# Designing a nanobody against the TF-B3 domain of a Corchorus protein

The most distinctive feature of this site is an arginine at the edge of a mostly greasy strand surface, a positive charge beside side chains that prefer to be buried. The target is a TF-B3 domain-containing protein from Corchorus; B3 domains are plant DNA-binding domains. The binder is a nanobody, and both chains are numbered sequentially from the first residue shown.

Target: MKLFEKVLTQTDIEKRLAVPTASLPQLGFGNGHANHYVDLVVKDSTERVWSFRCSTRLTGNHPKPYLSSGWLEFVQTKGLAINDVLHLYKEEDEASGAQFRIKVQRNISLFGQPIWADL

Starting nanobody: QVQLVESGGGLVQAGGSLRLSCAASGSISGIVVRGWYRQAPGKQRELVAAIFLGGKTYYADSVKGRFTISRDNAKNTVYLQMNSLKPGDTAVYYCNLLKIYYKKEDHYWGQGTQVTVSS

Computed backbone of the complex, before any changes:
């Protein structure tokens, strides 16, 4: 099940990933913990496991969730750039050892043909 | 600096099969697309088949159903199985890798291997 899809911005690649507020319930906020964060175990297209911290900033009465810990390492390792597309899914194979799957894609040209490549 | 060693070309009768191999060595992290291109005399180099990091494949219409691209990640090797070969498949076949860094994309090419299909 897809949680969200996002075109990456300059802030996302330089600082932190802003997360759509609508996805908060499926990320595990409110599961009996009084924490301002949830740690996510996420598997990528190469089956590598990543650990991200999703934190919430309050601006007035509205949560502003973002990925912080682990995110910039992911950006650097994958070579992510502005306009790359991030997809986050709930993991459907409970034997995988992760709760989520992440896919990042770039539009590339192979001899004039545009193709979305997994990163 | 990535080094590519191609093998498996040669002379074959129409209807026959060949398997091309391309072994990669050196700095191979960040490779997101591996592919085979071909160039016949007097023609432009064309994409034949590609395999993406997540396992998705692409084939030119002219080879669909006859050629199969595959990989062995442990050996850093990509293969092209070519079945039902036609004289029109005669070309120099080149291995190509696309490596992605932050805001940079590099292609690495093999020296090419000749495939000749006699009628």
């Amino acid at each position: 099940m897809k949680l969200f899809e996002k075109v990456l911005t300059q802030t996302d690649i330089e600082k932190r990933l802003a997360v759509p507020t609508a996805s908060l319930p499926q990320l595990g906020f409110g599961n009996g913990h009084a924490n301002h964060y949830v740690d996510l175990v996420v598997k990528d297209s190469t089956e590598r496991v990543w650990s991200f911290r999703c934190s919430t900033r309050l601006t007035g009465n509205h949560p502003k969730p973002y990925l912080s810990s682990g995110w910039l390492e992911f950006v650097q390792t994958k070579g992510l750039a502005i306009n790359d597309v991030l997809h986050l899914y709930k993991e459907e194979d409970e034997a995988s050892g992760a709760q989520f799957r992440i896919k990042v894609q770039r539009n590339i040209s192979l001899f004039g043909q545009p193709i979305w490549a997994d990163l | 600096q990535v080094q590519l060693v191609e093998s498996g070309g040669g002379l074959v009768q129409a209807g026959g099969s060949l398997r091309l191999s391309c072994a990669a060595s050196g700095s191979i992290s960040g490779i997101v697309v591996r592919g085979w291109y071909r160039q016949a005399p007097g023609k432009q180099r064309e994409l034949v088949a590609a395999i993406f990091l997540g396992g998705k494949t692409y084939y030119a219409d002219s080879v669909k159903g006859r050629f199969t691209i595959s990989r062995d990640n442990a050996k850093n090797t990509v293969y092209l199985q070519m079945n039902s070969l036609k004289p029109g498949d005669t070309a120099v076949y080149y291995c190509n890798l696309l490596k992605i860094y932050y805001k940079k994309e590099d292609h690495y090419w093999g020296q090419g291997t000749q495939v000749t299909v006699s009628s």

All structures and binding outcomes here are computed by a structure prediction model, not measured. Whether any of these designs binds in reality is unknown.

The arginine is R106. Near it lie the target's hydrophobic strand residues I108, L110, I115 and A117, with F111 and L119 in loops. A helix end at Q76 and K78 leads into the loop G79, L80 and A81, and D118 adds a negative charge. In the starting model, binder I100 in CDR3 rests against R106 and L119, while binder E105 forms a salt bridge with R106. From CDR2, binder F52 covers I115 and A117, L53 meets T46 and L119, and Y58 hydrogen-bonds to Q113.

## CDR3 and CDR2 over the strand face

The first step joins two CDR3 swaps, I100Y + Y101D. The modeled complex suggests that the pair loosens binding to the target relative to the working design, which stays as it is. Before the change, I100 lies on R106 and L119, and Y101 only grazes G79 and R106. The variant's pose is unsettled, so its contacts cannot explain the drop or divide the blame.

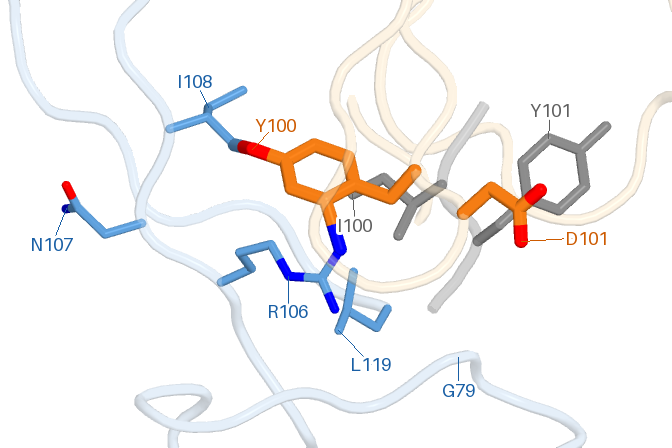
I100Y + Y101D in the binder, with the old side chains gray, the new ones orange, and target residues including R106, G79 and L119 blue. Each close-up shows one of several predicted models, with close polar atoms joined by dashes; the text counts only contacts that most of the models share.

Next comes F52W + L98E, in CDR2 and CDR3. The sequence containing both swaps is predicted to bind more loosely, so neither is kept. F52 starts on I115 and A117, and L98 makes slight contact with I108. A charged glutamate probably suits that greasy neighborhood poorly, but without a reliable pose the two effects cannot be separated.

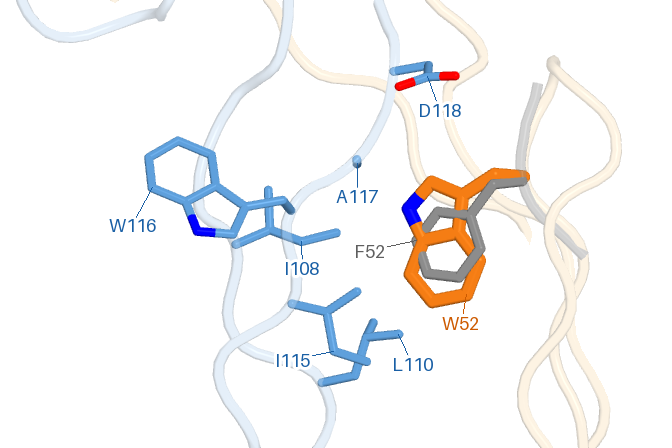
F52W from the paired swap, laid onto the earlier design's pose near target residues L110, I115 and A117.

The next step is L53I in CDR2. In this binder, the swap is predicted to leave binding about the same, and the working design keeps L53. The original leucine touches T46 and L119. Isoleucine is similar in size and equally hydrophobic, which may be why little changes, though the model gives no dependable new contacts.

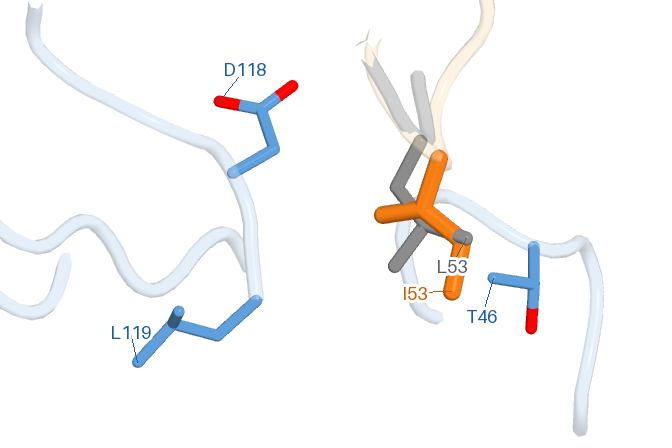
L53I in CDR2, beside target residues T46, D118 and L119.

The same position then takes a charge, L53R. After this swap, the predicted affinity is about the same, and L53 again stays. Arginine keeps the contacts with T46 and L119, and its side chain hydrogen-bonds to the backbone of L119. It also sits close to K78, another positive charge; the new bond may offset that repulsion.

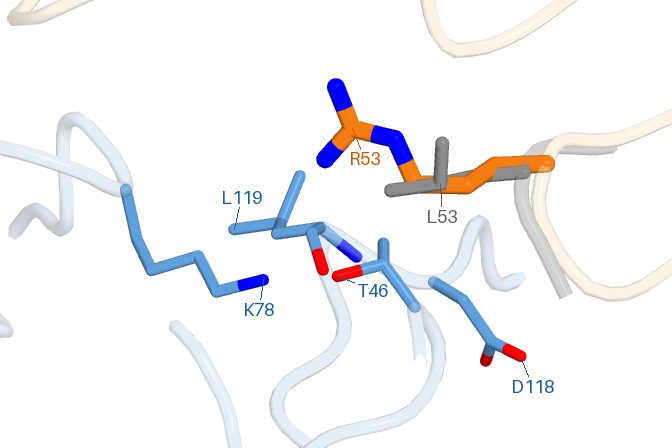
L53R in CDR2, beside target residues T46, K78, D118 and L119.

## The CDR3 turn and the hydrophobic floor

Attention moves to the CDR3 turn with Y102G. Its predicted standing against the working design is far better, and G102 is carried forward. The old tyrosine merely brushes I13, G79 and L80. With glycine, the binder's backbone at 102 hydrogen-bonds with the backbone of G79 and also to R106. Nearby, the Y101 side chain gains a hydrogen bond to the backbone of Q76, and F52 reaches L110. Losing a bulky side chain may let the loop sit closer.

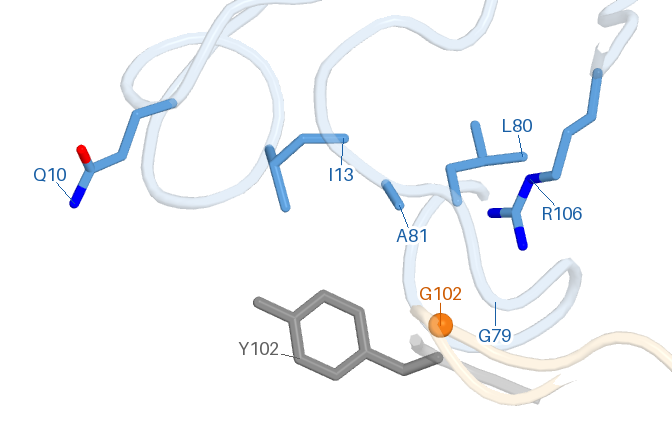
Y102G in CDR3, beside target residues G79, L80 and R106.

Back in CDR2, the step is F52Y. With it, the binder may well bind the target much less avidly, according to the model, so F52 stays. Phenylalanine lies across L110, I115 and A117, all hydrophobic. Tyrosine adds a polar hydroxyl to a similar ring, a likely poor match for this surface, although the unsettled pose does not show where it goes.

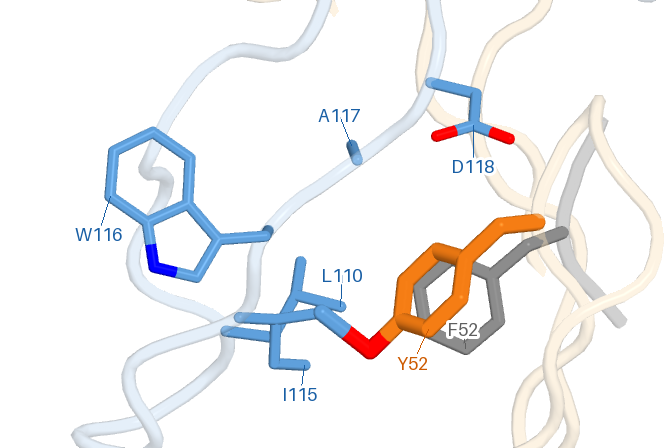
F52Y in CDR2, over target residues L110, I115 and A117.

A triple swap follows: Y58N + I100Y + H107F. The modeled complex suggests that the set loosens binding severely, and nothing is carried forward. In the working design, I100 rests on R106 and L119, while Y58 and H107 have only marginal contact with Q113 and L110. No trustworthy contacts emerge for the variant, so the cause stays open. I100Y has now appeared twice, each time in company.

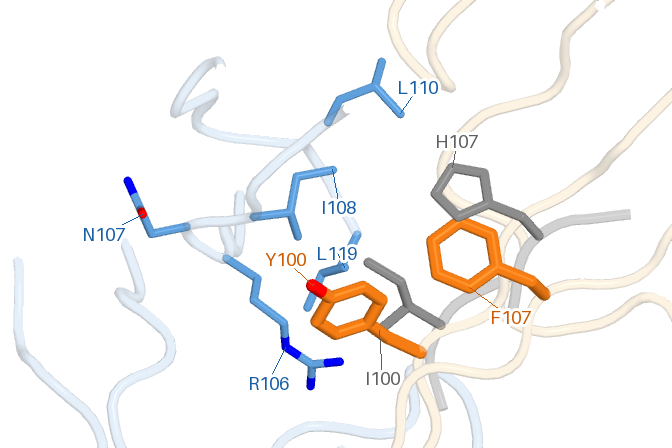
I100Y and H107F from the triple swap, near target residues R106, L110 and L119.

The next pair is F52V + G102N. The sequence containing it is predicted to bind more loosely, and the working design stands. V52 retains only A117 of the three residues F52 covered. N102 loses both backbone hydrogen bonds, and Y101 loses its contacts with Q76 and K78. New contacts from V33 to I115 and from L47 to Q113 do not appear to compensate. The smaller valine probably covers less of the greasy surface, but the swaps are not separated.

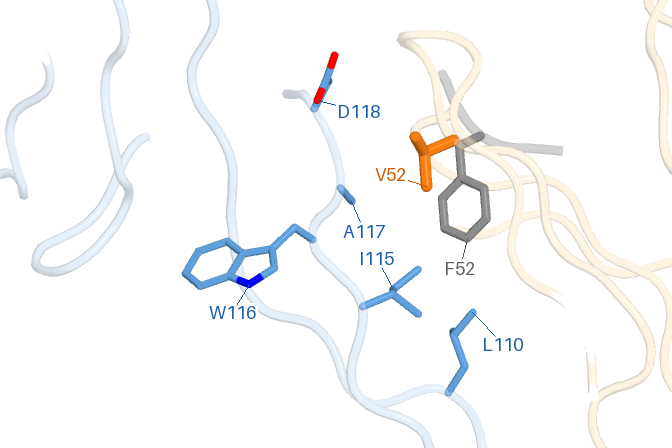
F52V from the paired swap, over target residues L110, I115 and A117.

F52W is now tried alone. In this binder, the swap is predicted to reduce binding greatly, so F52 remains. Tryptophan is hydrophobic and aromatic, so greasiness is not what it lacks; its larger size may be the difficulty against L110, I115 and A117. The lack of a settled pose leaves that as an inference.

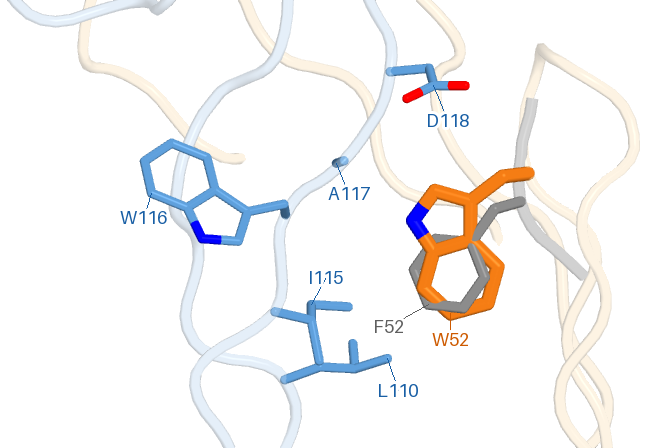
F52W in CDR2, over target residues L110, I115 and A117.

Three swaps come together in V32I + F52D + G102L. After them, the predicted affinity is lower, and none is kept. D52 touches A117 and D118, placing one negative charge near another, which plausibly costs binding. L102 has no steady contact with the target, and Y101 again loses Q76 and K78. I32 makes only light contact, including with L119. Y58 gains a side-chain hydrogen bond to the backbone of W116, yet the group still falls short.

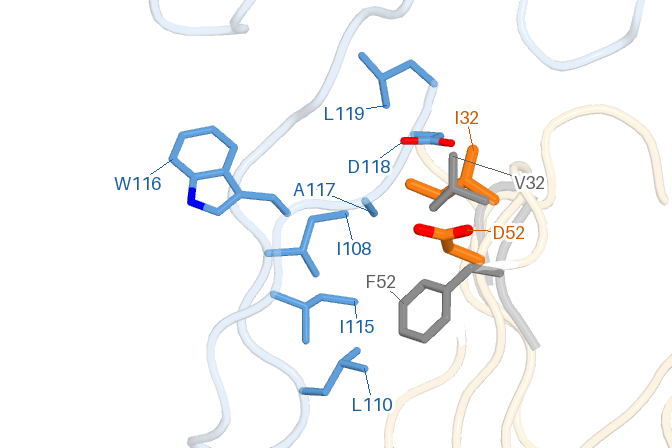
F52D and V32I from the triple swap, near target residues I115, A117, D118 and L119.

## Position 58 and the helix end

At the edge of CDR2, the step is Y58M. Its predicted standing against the working design is better, and M58 is carried forward. Y58 had only slight contact with Q113; methionine rests on both Q113 and I115. Its flexible, hydrophobic side chain probably suits I115. The binder's W109 loses its contact with F111, a loss that does not prevent the predicted gain.

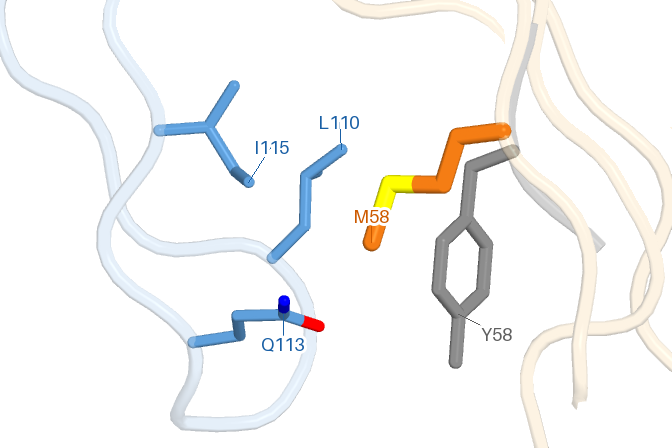
Y58M in CDR2, beside target residues L110, Q113 and I115.

In CDR3, the next swap is Y101L. With leucine there, the binder may well bind the target less avidly, the model indicates, so Y101 stays. Tyrosine's side chain hydrogen-bonds to the backbone of Q76 and lies against Q76, K78 and G79. Leucine retains only a faint touch on G79. It has no polar group to replace the lost hydrogen bond.

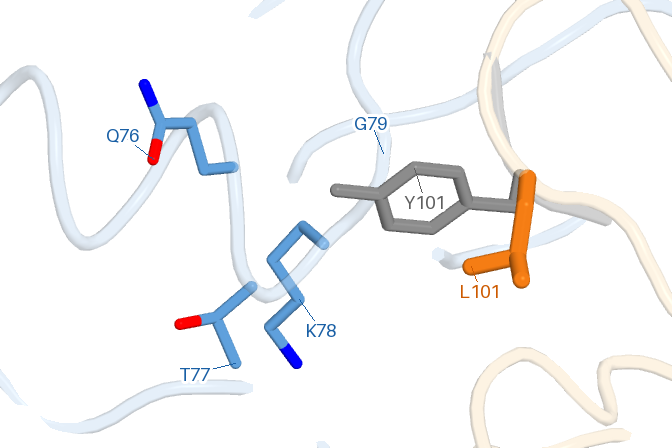
Y101L in CDR3, beside target residues Q76, K78 and G79.

A polar alternative, Y101Q, is tested at the same place. The modeled complex suggests that this swap also loosens binding, and Y101 is retained. Glutamine can hydrogen-bond, but here it makes no bond to Q76 and only skims G79. What it lacks, like leucine, is the aromatic ring, so tyrosine's combination of ring and hydroxyl may be what matters.

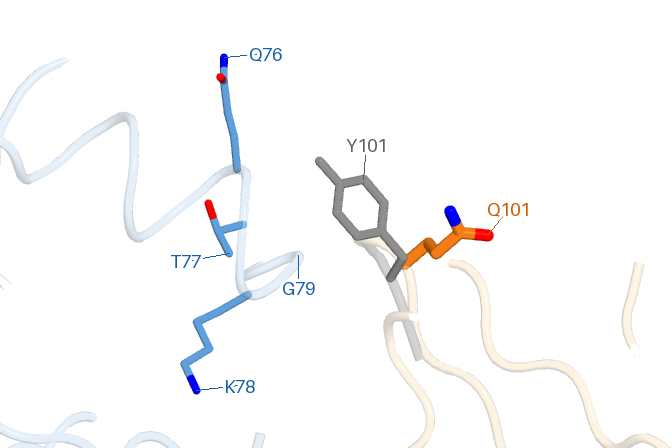
Y101Q in CDR3, beside target residues Q76, K78 and G79.

## CDR2 and CDR3 changed together

The next step pairs G54D with G102R. The sequence containing both is predicted to bind more tightly, and both are carried forward. R102 keeps the backbone hydrogen bonds with G79 and R106, while its side chain lies on G79 and bonds to the backbone of L80. D54 sits against D118, where like charges should repel. The arginine's extra contacts may outweigh that, but the pair leaves the credit unassigned.

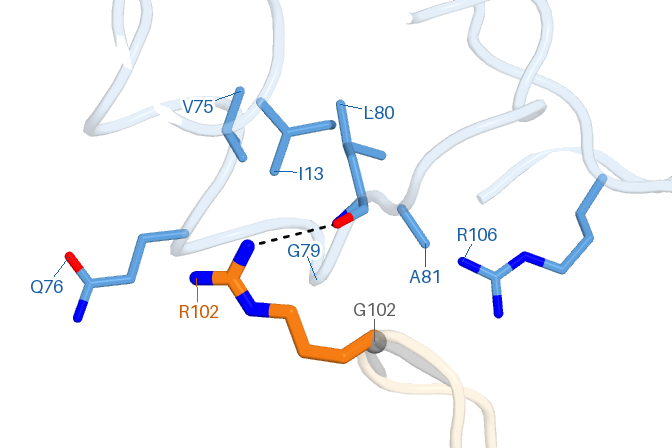
G102R from the paired swap, beside target residues G79, L80 and R106.

L53R returns against this newer working design. In this binder, the swap is again predicted to leave binding about the same, and L53 stays for now. Arginine contacts D118 and L119 but comes near K78. Attraction to D118 may balance repulsion from K78. Elsewhere, V32 regains L119 and Y37 loses F111.

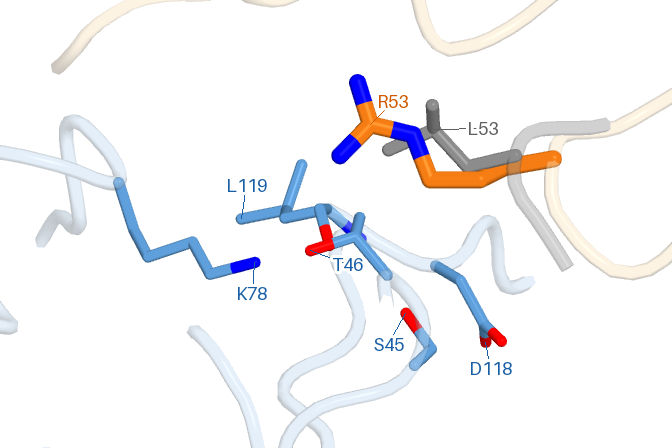
L53R in CDR2, beside target residues K78, D118 and L119.

Another triple follows: K56Q + Y101F + R102D. After it, the predicted affinity is far lower, and the working design is unchanged. F101 still touches K78 and G79 but, without the hydroxyl, loses the bond to Q76. D102 keeps both backbone bonds yet loses its side-chain contacts with G79 and L80. Position 56 has no steady contact before or after. The shares of Y101F and R102D remain unknown.

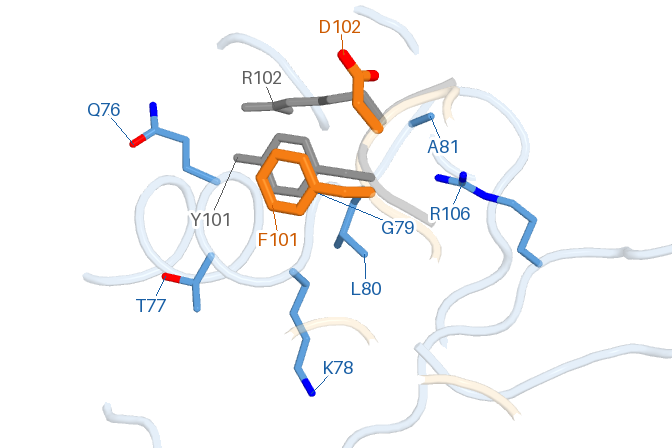
R102D and Y101F from the triple swap, beside target residues Q76, K78, G79 and L80.

The next set is F52L + Y59E + R102G. Its predicted standing against the working design is about level, so it is not adopted. L52 keeps I115 but gives up L110 and A117, while M58 picks up L110. G102 preserves the backbone bonds without arginine's side-chain contacts. E59 makes slight contact with F111, and I100 loses L119. Gains and losses may cancel, though the set cannot show which matter.

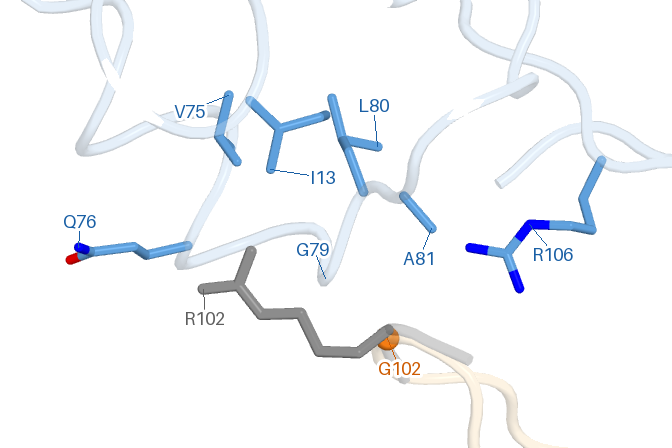
R102G from the triple swap, beside target residues G79, L80 and R106.

V32S + F52V + R102Y comes next. With these swaps, the binder may well bind the target far less avidly, by the model's estimate, and none is kept. S32 gains a side-chain hydrogen bond to the backbone of D118, but V52 has only marginal contact with I115. Y102 keeps its backbone bond with G79, loses those to R106 and L80, and touches A81. Y101 also loses Q76. These combined losses probably outweigh the new bond.

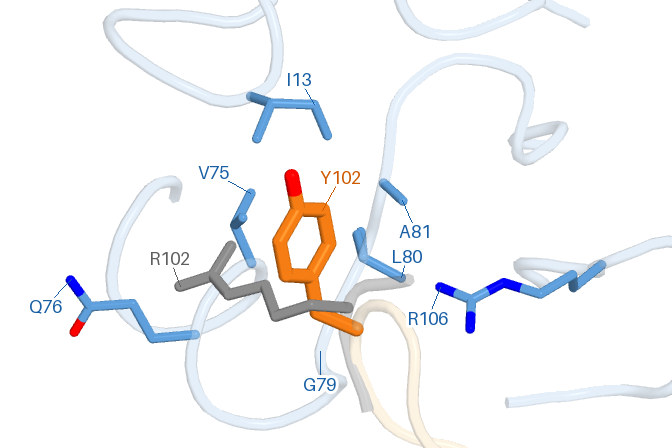
R102Y from the triple swap, beside target residues G79, L80, A81 and R106.

The next step combines F52L + L53R + Y59E, with R102 left in place. The modeled complex suggests that the trio tightens binding, and all three swaps are carried forward. L52 rests on I115, M58 reaches L110, and the framework residue A60 meets F111. R53 touches D118 and L119, still near K78. Y37 loses F111 and I100 loses L119. A shared rearrangement may explain the gain, since L53R alone is predicted to be neutral, but no single swap can claim it.

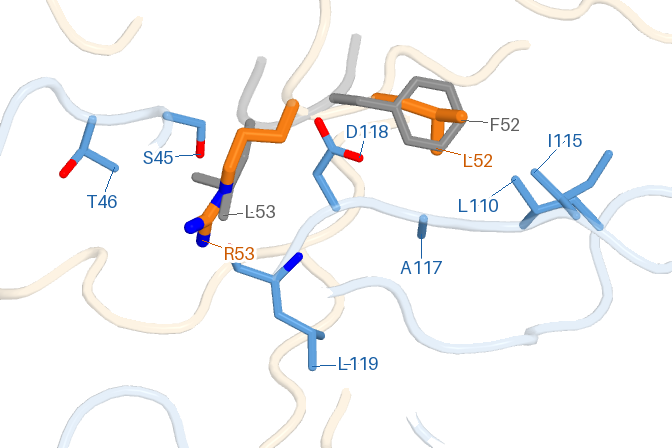
L53R and F52L from the triple swap, beside target residues K78-side loop T46, I115, D118 and L119.

## What this target wants from a binder

This last working design is the best overall, predicted to bind far better than the start. It carries F52L, L53R, G54D, Y58M, Y59E and Y102R.

Final nanobody: QVQLVESGGGLVQAGGSLRLSCAASGSISGIVVRGWYRQAPGKQRELVAAILRDGKTMEADSVKGRFTISRDNAKNTVYLQMNSLKPGDTAVYYCNLLKIYRKKEDHYWGQGTQVTVSS

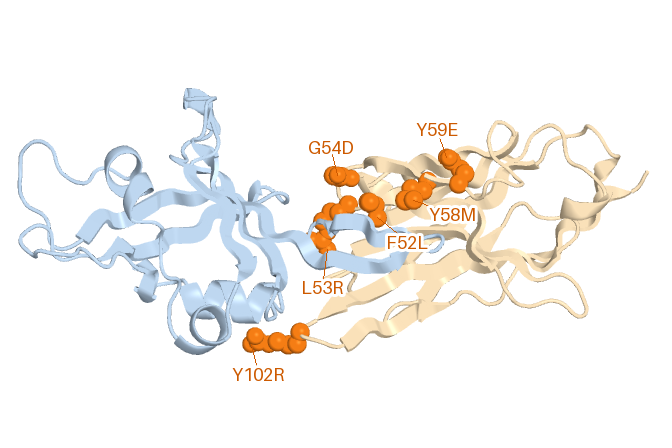
The final complex, with the target pale blue, the binder pale orange, and side chains that differ from the start as orange spheres.

The predictions favor a close CDR3 turn against G79. Position 102 should let the binder's backbone bond with G79 and R106. Glycine does this with a large predicted gain, and arginine adds contacts with G79 and L80, though its benefit is never isolated. Asparagine, leucine, aspartate and tyrosine there appear only in losing combinations, or in the weaker start. Backbone bonds alone are not enough, since the aspartate variant keeps them.

Position 101 favors tyrosine, which combines contact with Q76, K78 and G79 with a side-chain bond to the Q76 backbone. Leucine and glutamine each lose on their own. At position 100, isoleucine suits the space by R106; tyrosine fails there only alongside other swaps.

Over I115, position 52 favors a hydrophobic side chain of moderate size. Phenylalanine works, and leucine works in the final combination. Tyrosine and tryptophan are strongly disfavored, while valine and aspartate fall only in mixed sets. Position 58 favors methionine, which bridges L110, F111 and I115 in the final model.

Position 53 is tolerant: leucine, isoleucine and arginine score alike when swapped singly. The aspartate at 54 and glutamate at 59 arrive with other changes, so their value is uncertain, and D54 sits near the like-charged D118. The safest course the predictions support is to protect the 101–102 turn, keep the strand face covered with fitting hydrophobic side chains, and avoid bulk or polarity at position 52.